Q: The target is the putative metal-dependent hydrolase YfiT from Planctomycetota.

Target sequence: MDRALIDAYESAPAKLRAAAAGLTREELTARPGPGAWSILEVVSHIADSDAISIDRMKRIVTEDNPPLLYANETAYVARLFTHDQDLEDALTLLEVGRRQWARVLRRLPDDAFTRTGTHNRRGTVTLGMLVGDYIAHIDEHLTFIHGKRANLGKPV

Starting minibinder: MKSWKEAAEKLLKYVDDVPADFRQELKKALKNGASEEELEKIVKDEFGPDTTLEEIEKLVKALE

Predicted starting complex, target first:
């Protein structure tokens, strides 16, 4: 794994903070249509998914090919009162969580990034794959947040 | 929308309001030629057992 990816991993949350900036509560909670997420729901989802991924990565490092259980992350958004949440809390959790985990990732030997876990829906995943997946996860959502902002008349 | 295969393909193309693990599972299923029943199960596990093709079509249209 290219170790420059650890820097990209740690710095990615700042892009999300910038993309969600300058919006009112009404704009943050506006859903584009049935089943679609508001910007606050997207940010909250990213923070939730990131916490799950960090636990999975810790287990891959500390156990030998641990089982990684499916989490219904859509149900987290739908059933955990996401519009009652605070944008700054979600962004802070994400930034701090990645900062702490990146400190660990930088200490790992190169062969640690080939360590595996077995996801009960996806199959085998590696530590390196999860680092890359979670860089891409923010970048993919940024594109859609930019679209949601454009629809609100508030492009970045 | 006429099939769970069509739903899966359009979810992957137009909908990012879903978790990354779900997207990866759906991609793998389509690549492996999953049946309508298998694709239906993957989608319903994520969106709920009462999910219909009509609901997925509305979601896709909201984000197209």
């Amino acid at each position: 794994m290219d170790r420059a990816l650890i820097d990209a991993y740690e710095s990615a949350p700042a892009k999300l903070r910038a993309a969600a900036a300058g919006l009112t509560r009404e704009e943050l909670t506006a859903r584009p249509g049935p089943g679609a997420w508001s910007i606050l729901e997207v940010v909250s989802h990213i923070a939730d998914s990131d916490a799950i991924s960090i636990d999975r990565m810790k287990r891959i490092v500390t156990e030998d090919n641990p089982p990684l259980l499916y989490a219904n992350e859509t149900a987290y958004v739908a059933r955990l009162f996401t519009h009652d949440q605070d944008l700054e809390d979600a962004l802070t959790l994400l930034e701090v969580g990645r900062r702490q985990w990146a400190r660990v990732l930088r200490r790992l030997p190169d062969d640690a990034f080939t360590r595996t876990g077995t996801h009960n829906r996806r199959g085998t995943v590696t530590l390196g794959m999860l680092v890359g997946d979670y860089i891409a996860h923010i970048d993919e959502h940024l594109t859609f947040i930019h679209g949601k902002r454009a629809n609100l008349g508030k492009p970045v | 929308m006429k099939s769970w295969k069509e739903a899966a393909e359009k979810l992957l193309k137009y909908v990012d309001d879903v978790p990354a693990d779900f997207r990866q599972e759906l991609k793998k299923a389509l690549k492996n030629g999953a049946s309508e029943e298998e694709l239906e199960k993957i989608v319903k596990d994520e969106f709920g057992p009462d999910t219909t093709l009509e609901e997925i079509e509305k979601l896709v249209k909201a984000l197209e």

All structures and outcomes here are computed predictions, untested by experiment.

What happens in the first round, with D17V, P19Y and D21E in the binder?

A: In the binder's loop, Asp17 contacts target Trp37 and Lys148, and Pro19 rests on target His45 and Glu73. Nearby Asp21 forms salt bridges with target Arg56 and Arg122. Predicted binding is greatly reduced, and the binder has no reliable placement. Removing a charge while enlarging two neighbours may spoil the fit. The starting design remains the template, on which further changes are made.

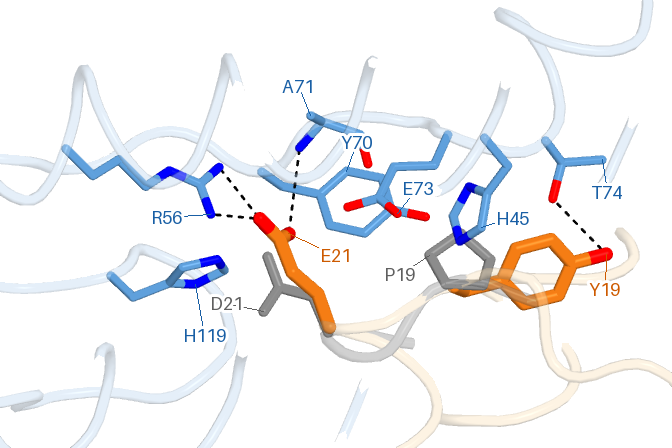
D21E and P19Y near target His45, Arg56 and Glu73, with old side chains gray, new ones orange and target residues blue. Throughout, dashed lines are the polar contacts of just the one model drawn; a bond that most other predictions lack is treated as absent in the text.

Q: What about D16Q with I42W?

A: Binder Asp16, in the loop, hydrogen-bonds to target His141 and lies against Glu140 and Phe144, while binder Ile42 has no consistent contact. The pair is predicted to impair binding severely, leaving no dependable pose. Any relief of the repulsion from target Glu140 seems to be outweighed.

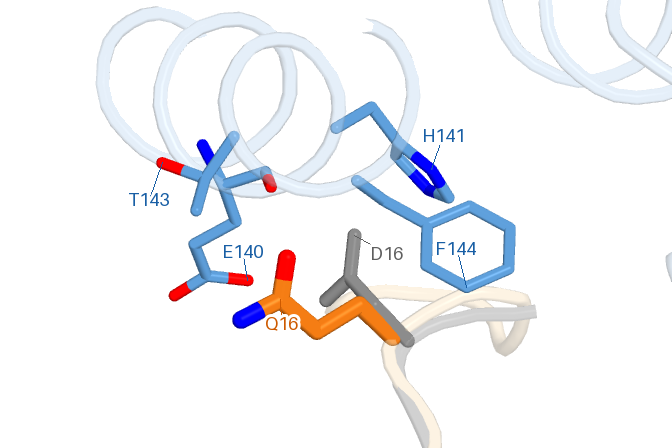
D16Q beside target Glu140, His141 and Phe144.

Q: How do D21Y and E25D fare in helix 2?

A: Besides its salt bridges, binder Asp21 hydrogen-bonds to target His119, and binder Glu25 pairs with target Arg121. Predicted binding is essentially unchanged, so the template stays. In a shifted pose, Tyr21 lies against target Tyr70 and Arg121, Asp25 keeps the bridge, and the loop meets target Gly35. These contacts may offset the lost ones.

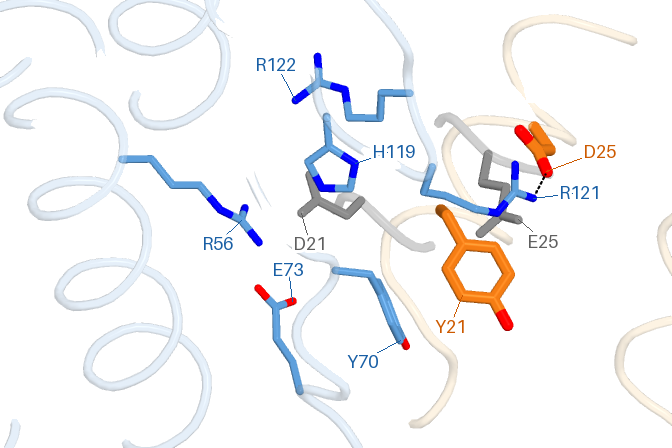
D21Y and E25D with target Arg56, Tyr70, Arg121 and Arg122.

Q: And D16L, K28T and K58V?

A: Binder Asp16 bonds to target His141, Lys28 bonds to the backbone of target Arg122, and Lys58 grazes target Pro34. Predicted binding falls sharply. No trustworthy arrangement emerges, possibly because leucine cannot supply aspartate's side-chain hydrogen bonds.

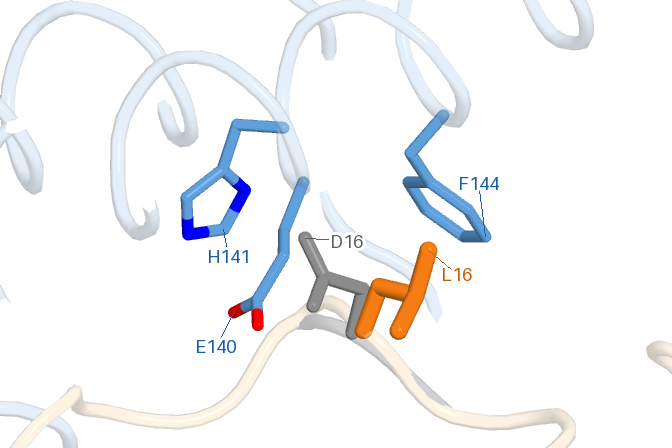
D16L near target Glu140, His141 and Phe144.

Q: What comes of Y14M, V18M and E25Q?

A: Binder Tyr14 skims target Phe144, Val18 lightly meets target Trp37, His45 and His141, and Glu25 bridges to target Arg121. The changes are predicted to impair binding greatly, and the placement is uncertain. Glutamine gives up the salt bridge, and methionine may crowd the loop.

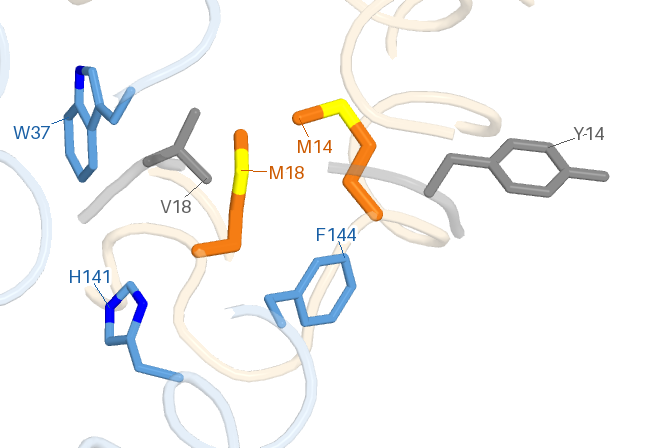
V18M and Y14M, overlaid on the template's pose, with target Trp37, His141 and Phe144.

Q: What do P19W and L59F do?

A: Binder Pro19 sits against target His45 and Glu73, and Leu59, in helix 4, against target Gly35 and Ala36. Predicted binding is much reduced, with no credible pose. The loop may need proline's compact, rigid ring, though this round cannot separate the changes.

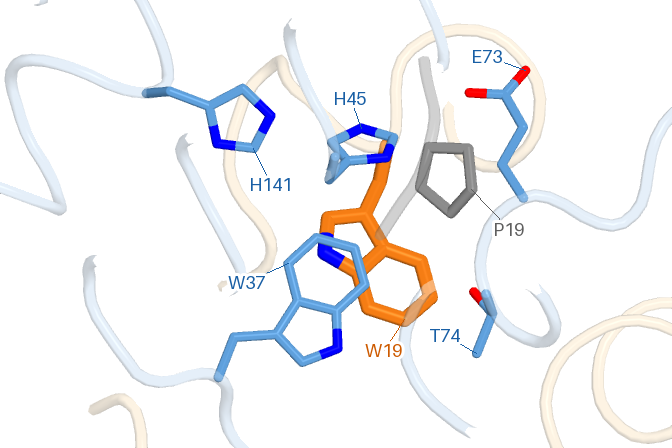
P19W, superimposed on the template's pose, near target Trp37, His45 and Glu73.

Q: Suppose two aspartates become amides, with D16N and D21N?

A: Binder Asp16 bonds to target His141, and Asp21 pairs with target Arg56 and Arg122, but each also lies near a target glutamate. A large loss of binding is predicted, without a reliable complex. Asparagine nearly preserves shape, which suggests that charge or hydrogen-bonding pattern matters at one or both sites.

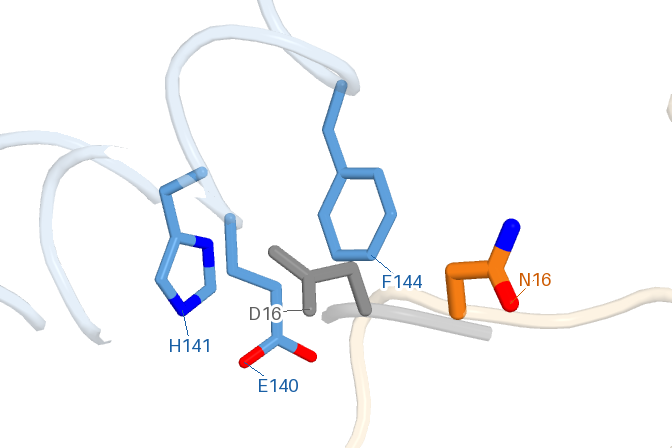
D16N alongside target Glu140, His141 and Phe144.

Q: How about D21W, Q24Y and A62Y?

A: Binder Asp21 and Gln24 both contact target Arg122, and binder Ala62 meets target Gly33. Predicted binding is reduced. The pose shifts, with Trp21 against target Tyr70 and Arg121, Tyr62 on target Pro34, and Tyr24 lacking a steady partner. The new packing apparently fails to repay the lost salt bridges and contact at position 24.

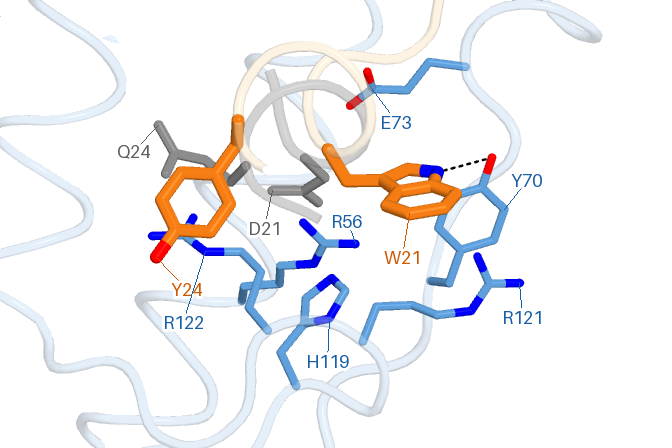
D21W and Q24Y among target Tyr70, Arg121 and Arg122.

Q: What follows from Y14I, D16I and D17I?

A: Binder Tyr14 brushes target Phe144, Asp16 bonds to target His141, and Asp17 engages target Trp37 and Lys148. This set is predicted to impair binding heavily. Ile14 has no lasting contact, Ile16 rests on target Phe144, and Ile17 only grazes the surface, while Asp21 loses target Arg122. Hydrophobic bulk seems a poor substitute for the loop's polar bonds.

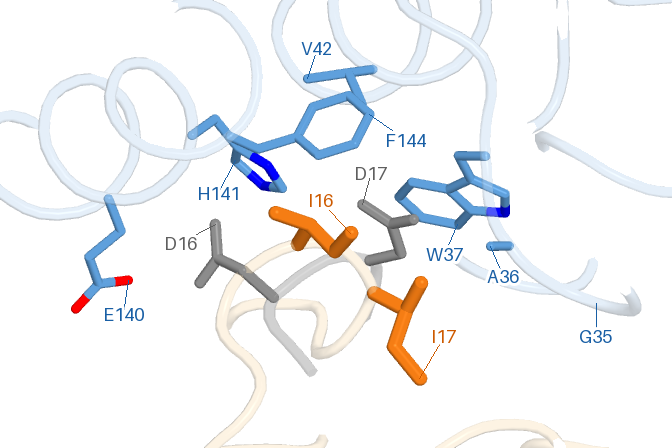
D16I and D17I with target Trp37, His141 and Phe144.

Q: And D17E with A62S?

A: Binder Asp17 bonds to the backbone of target Trp37 and pairs with Lys148, while binder Ala62 touches target Gly33. Predicted binding drops steeply, and no pose is convincing. The charge is preserved, so glutamate's extra length may be at fault, although the serine could contribute.

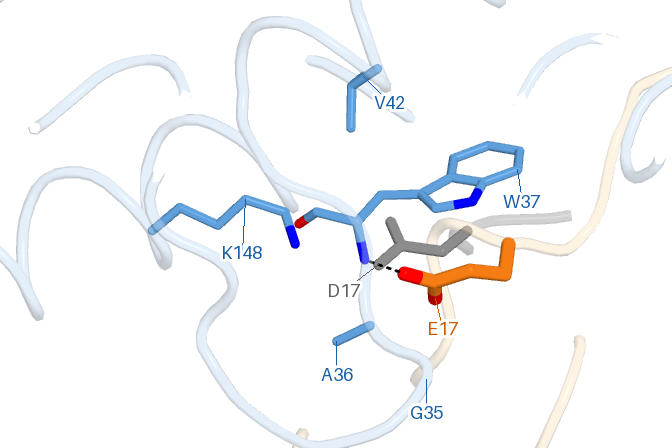
D17E near target Trp37 and Lys148.

Q: Where do V18D and L63Y lead?

A: Binder Val18 has faint contact with target Trp37, His45 and His141, and binder Leu63 leans on target Pro32 and Ala36. Predicted binding is greatly reduced, with the placement unresolved. A third consecutive aspartate might strain the loop, or tyrosine might be too bulky.

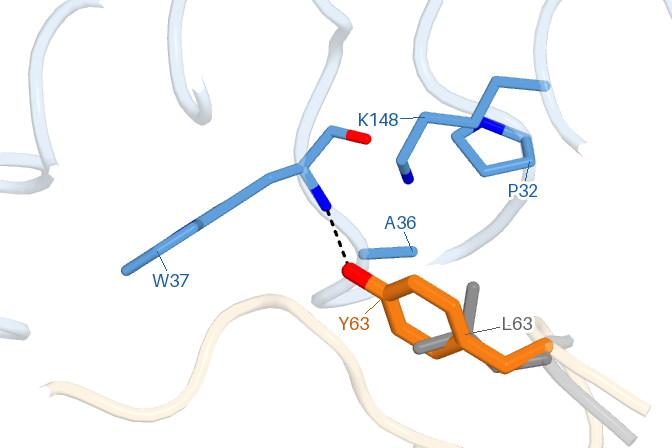
L63Y beside target Pro32, Ala36 and Trp37.

Q: What happens with I42L, E46F and L59F?

A: In the binder's helix 3, Ile42 has no regular partner and Glu46 hydrogen-bonds to target Tyr70 and Thr74. Binder Leu59 meets target Gly35 and Ala36. The combination is predicted to improve binding, and it becomes the template.

Phe59 lies against target Pro34 and Gly35, Phe46 just reaches target Tyr70, and Leu42 still has no steady contact. The pose shifts, taking binder Asp16 away from target Glu140 to bond with the backbone of Gly35 and Trp37. A similar move accompanies D21Y and D21W without benefit, so aromatic packing on the target loop may help here, though no change is isolated. L59F also appears beside P19W, making that tryptophan the likelier cause of the earlier loss.

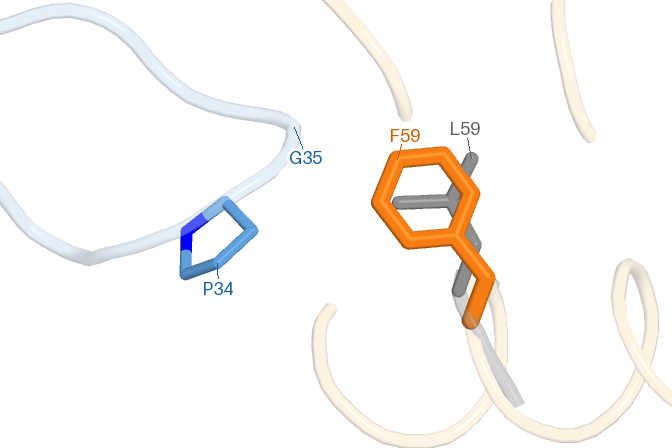
L59F at target Pro34 and Gly35, with the old binder laid onto the new pose.

Q: On this template, what do F22V and R23L do?

A: Binder Phe22 grazes target Tyr70, while binder Arg23 pairs with target Glu140 and lies along Phe144. They are predicted to impair binding severely, and no clear pose remains. Leucine cannot keep the salt bridge, and valine may support helix 2 less well.

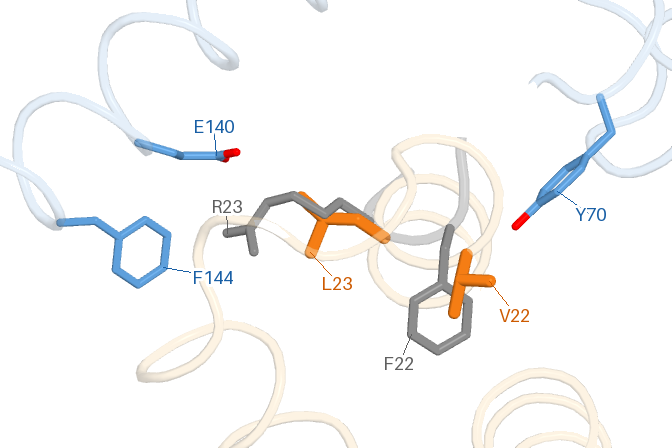
R23L and F22V, overlaid on the template's pose, with target Tyr70, Glu140 and Phe144.

Q: How do D16F and K28W turn out?

A: Binder Asp16 now bridges to target Lys148 as well as bonding to the target loop, and binder Lys28 bonds to the backbone of target Arg122. Predicted binding is far weaker, with no assured placement. Phenylalanine forfeits the charge pair, and either ring could be hard to accommodate.

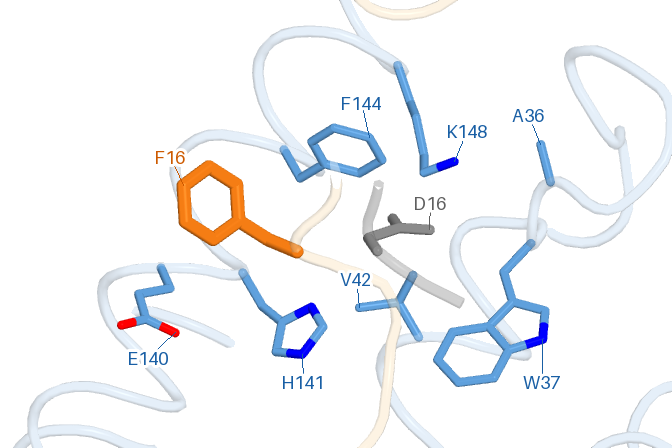
D16F among target Trp37, Phe144 and Lys148.

Q: What about P19L and R23K?

A: Binder Pro19 now rests on target Tyr70, and Arg23 contacts target Glu140 and Phe144. Predicted binding is sharply reduced, and the arrangement is uncertain. Leucine may loosen the loop, while lysine keeps the charge but lacks arginine's broad hydrogen-bonding tip.

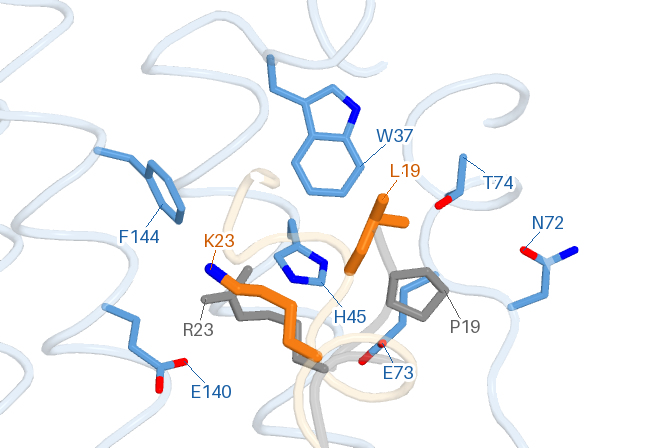
P19L and R23K, placed on the template's pose, near target Glu73, Thr74, Glu140 and Phe144.

Q: And D21A with K27N?

A: Binder Asp21 pairs with target Arg56 and hydrogen-bonds to Ala71 and His119. Binder Lys27 pairs with target Glu140. The changes are predicted to impair binding greatly. No reliable pose results, plausibly because both charge pairs disappear together.

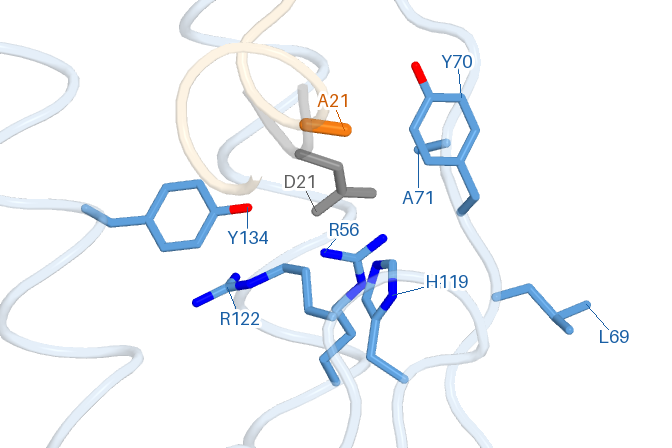
D21A, superimposed on the template's pose, with target Arg56, Ala71 and His119.

Q: What is the effect of Q24M and K28Q?

A: Binder Gln24 lies against target Arg122 and Asp133, and Lys28 bonds to that arginine's backbone. Predicted binding is improved, and both changes enter the template. Met24 keeps the old contacts and adds target Tyr134 and His137, while Gln28 bonds to both backbone and side chain of target Arg122. Flexible, nonpolar methionine probably suits those rings, and glutamine may ease repulsion from the arginine, but their shares cannot be separated.

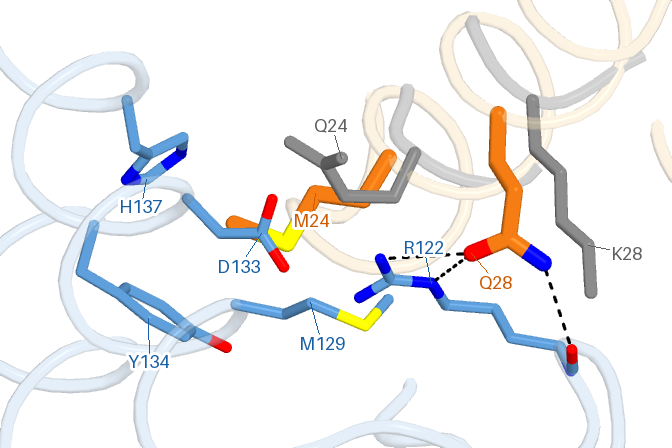
Q24M and K28Q beside target Arg122, Asp133, Tyr134 and His137.

Q: What do D16E and M24E give?

A: Binder Asp16 holds target Gly35, Trp37 and Lys148, and binder Met24 covers the patch around target Asp133 and Tyr134. A large reduction in binding is predicted, without a dependable pose. Glutamate may be too long at position 16 and repelled by target Asp133 at position 24.

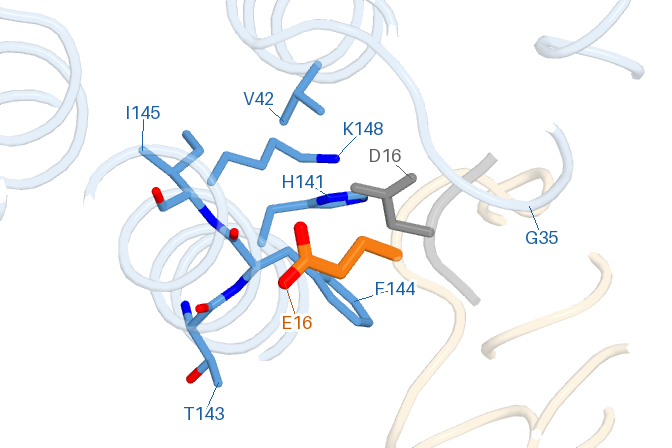
D16E, overlaid on the template's pose, near target Gly35, Phe144 and Lys148.

Q: How do D16L and F59Y fare?

A: Binder Asp16 has those same partners, and Phe59 rests on target Pro34 and Gly35. Predicted binding is much reduced. Leu16 retains only packing against target Phe144, Tyr59 has no stable contact, and binder Val15 and Asp17 let go of target Gly35. The grip on the target loop seems to weaken from both sides.

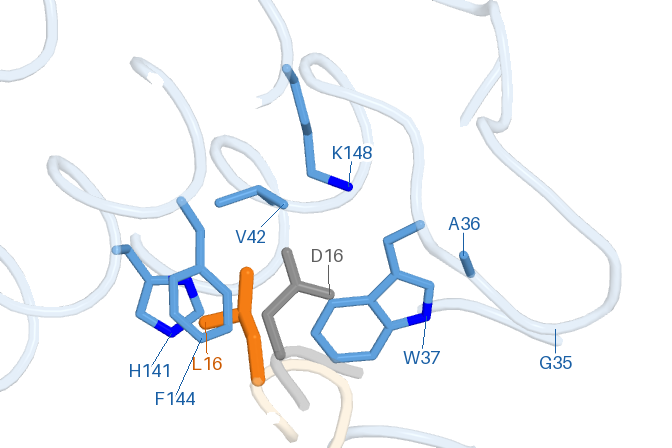
D16L with target Gly35, Trp37, Phe144 and Lys148.

Q: Which design comes out best overall?

A: It carries I42L, E46F, L59F, Q24M and K28Q. Its predicted binding is greatly improved over the start, and its interface is modelled with confidence.

Its sequence is: MKSWKEAAEKLLKYVDDVPADFRMELKQALKNGASEEELEKLVKDFFGPDTTLEEIEKFVKALE

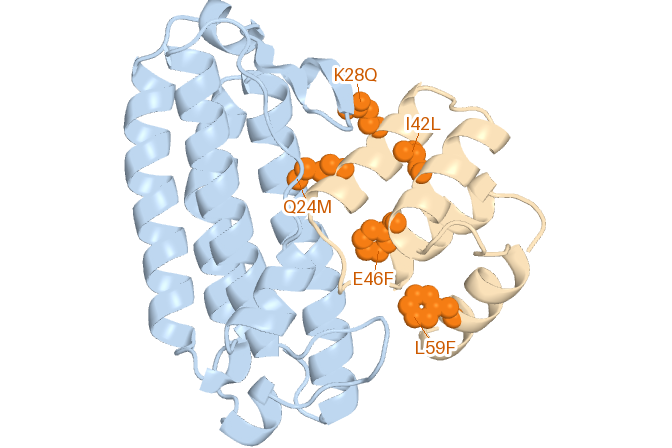
The whole final complex, with the target pale blue, the binder pale orange and side chains that differ from the start as orange spheres.

Q: What does this target want from a binder?

A: The predictions favor an interface carried by the binder's loop and helix 2, although every round combines changes, so individual preferences are inferred. The loop does best with short acids at positions 16 and 17, facing target Gly35 to Trp37 and Lys148, and with proline at 19 against target Tyr70 and Thr74.

Along helix 2, they favor complementary charges: Asp21 for target Arg56, Glu25 for target Arg121, and Arg23 and Lys27 for target Glu140. Position 24 suits a flexible nonpolar side chain beside target Tyr134 and His137, and position 28 a neutral amide beside target Arg122. In helix 4, phenylalanine at 59 fits target Pro34 and Gly35.

The predictions argue against replacing the loop's aspartates, even conservatively, enlarging Pro19, stripping charges from positions 23 and 27, or putting an acid at 24. Tyrosine at 21 is tolerated alongside E25D in the starting design, but brings no predicted gain.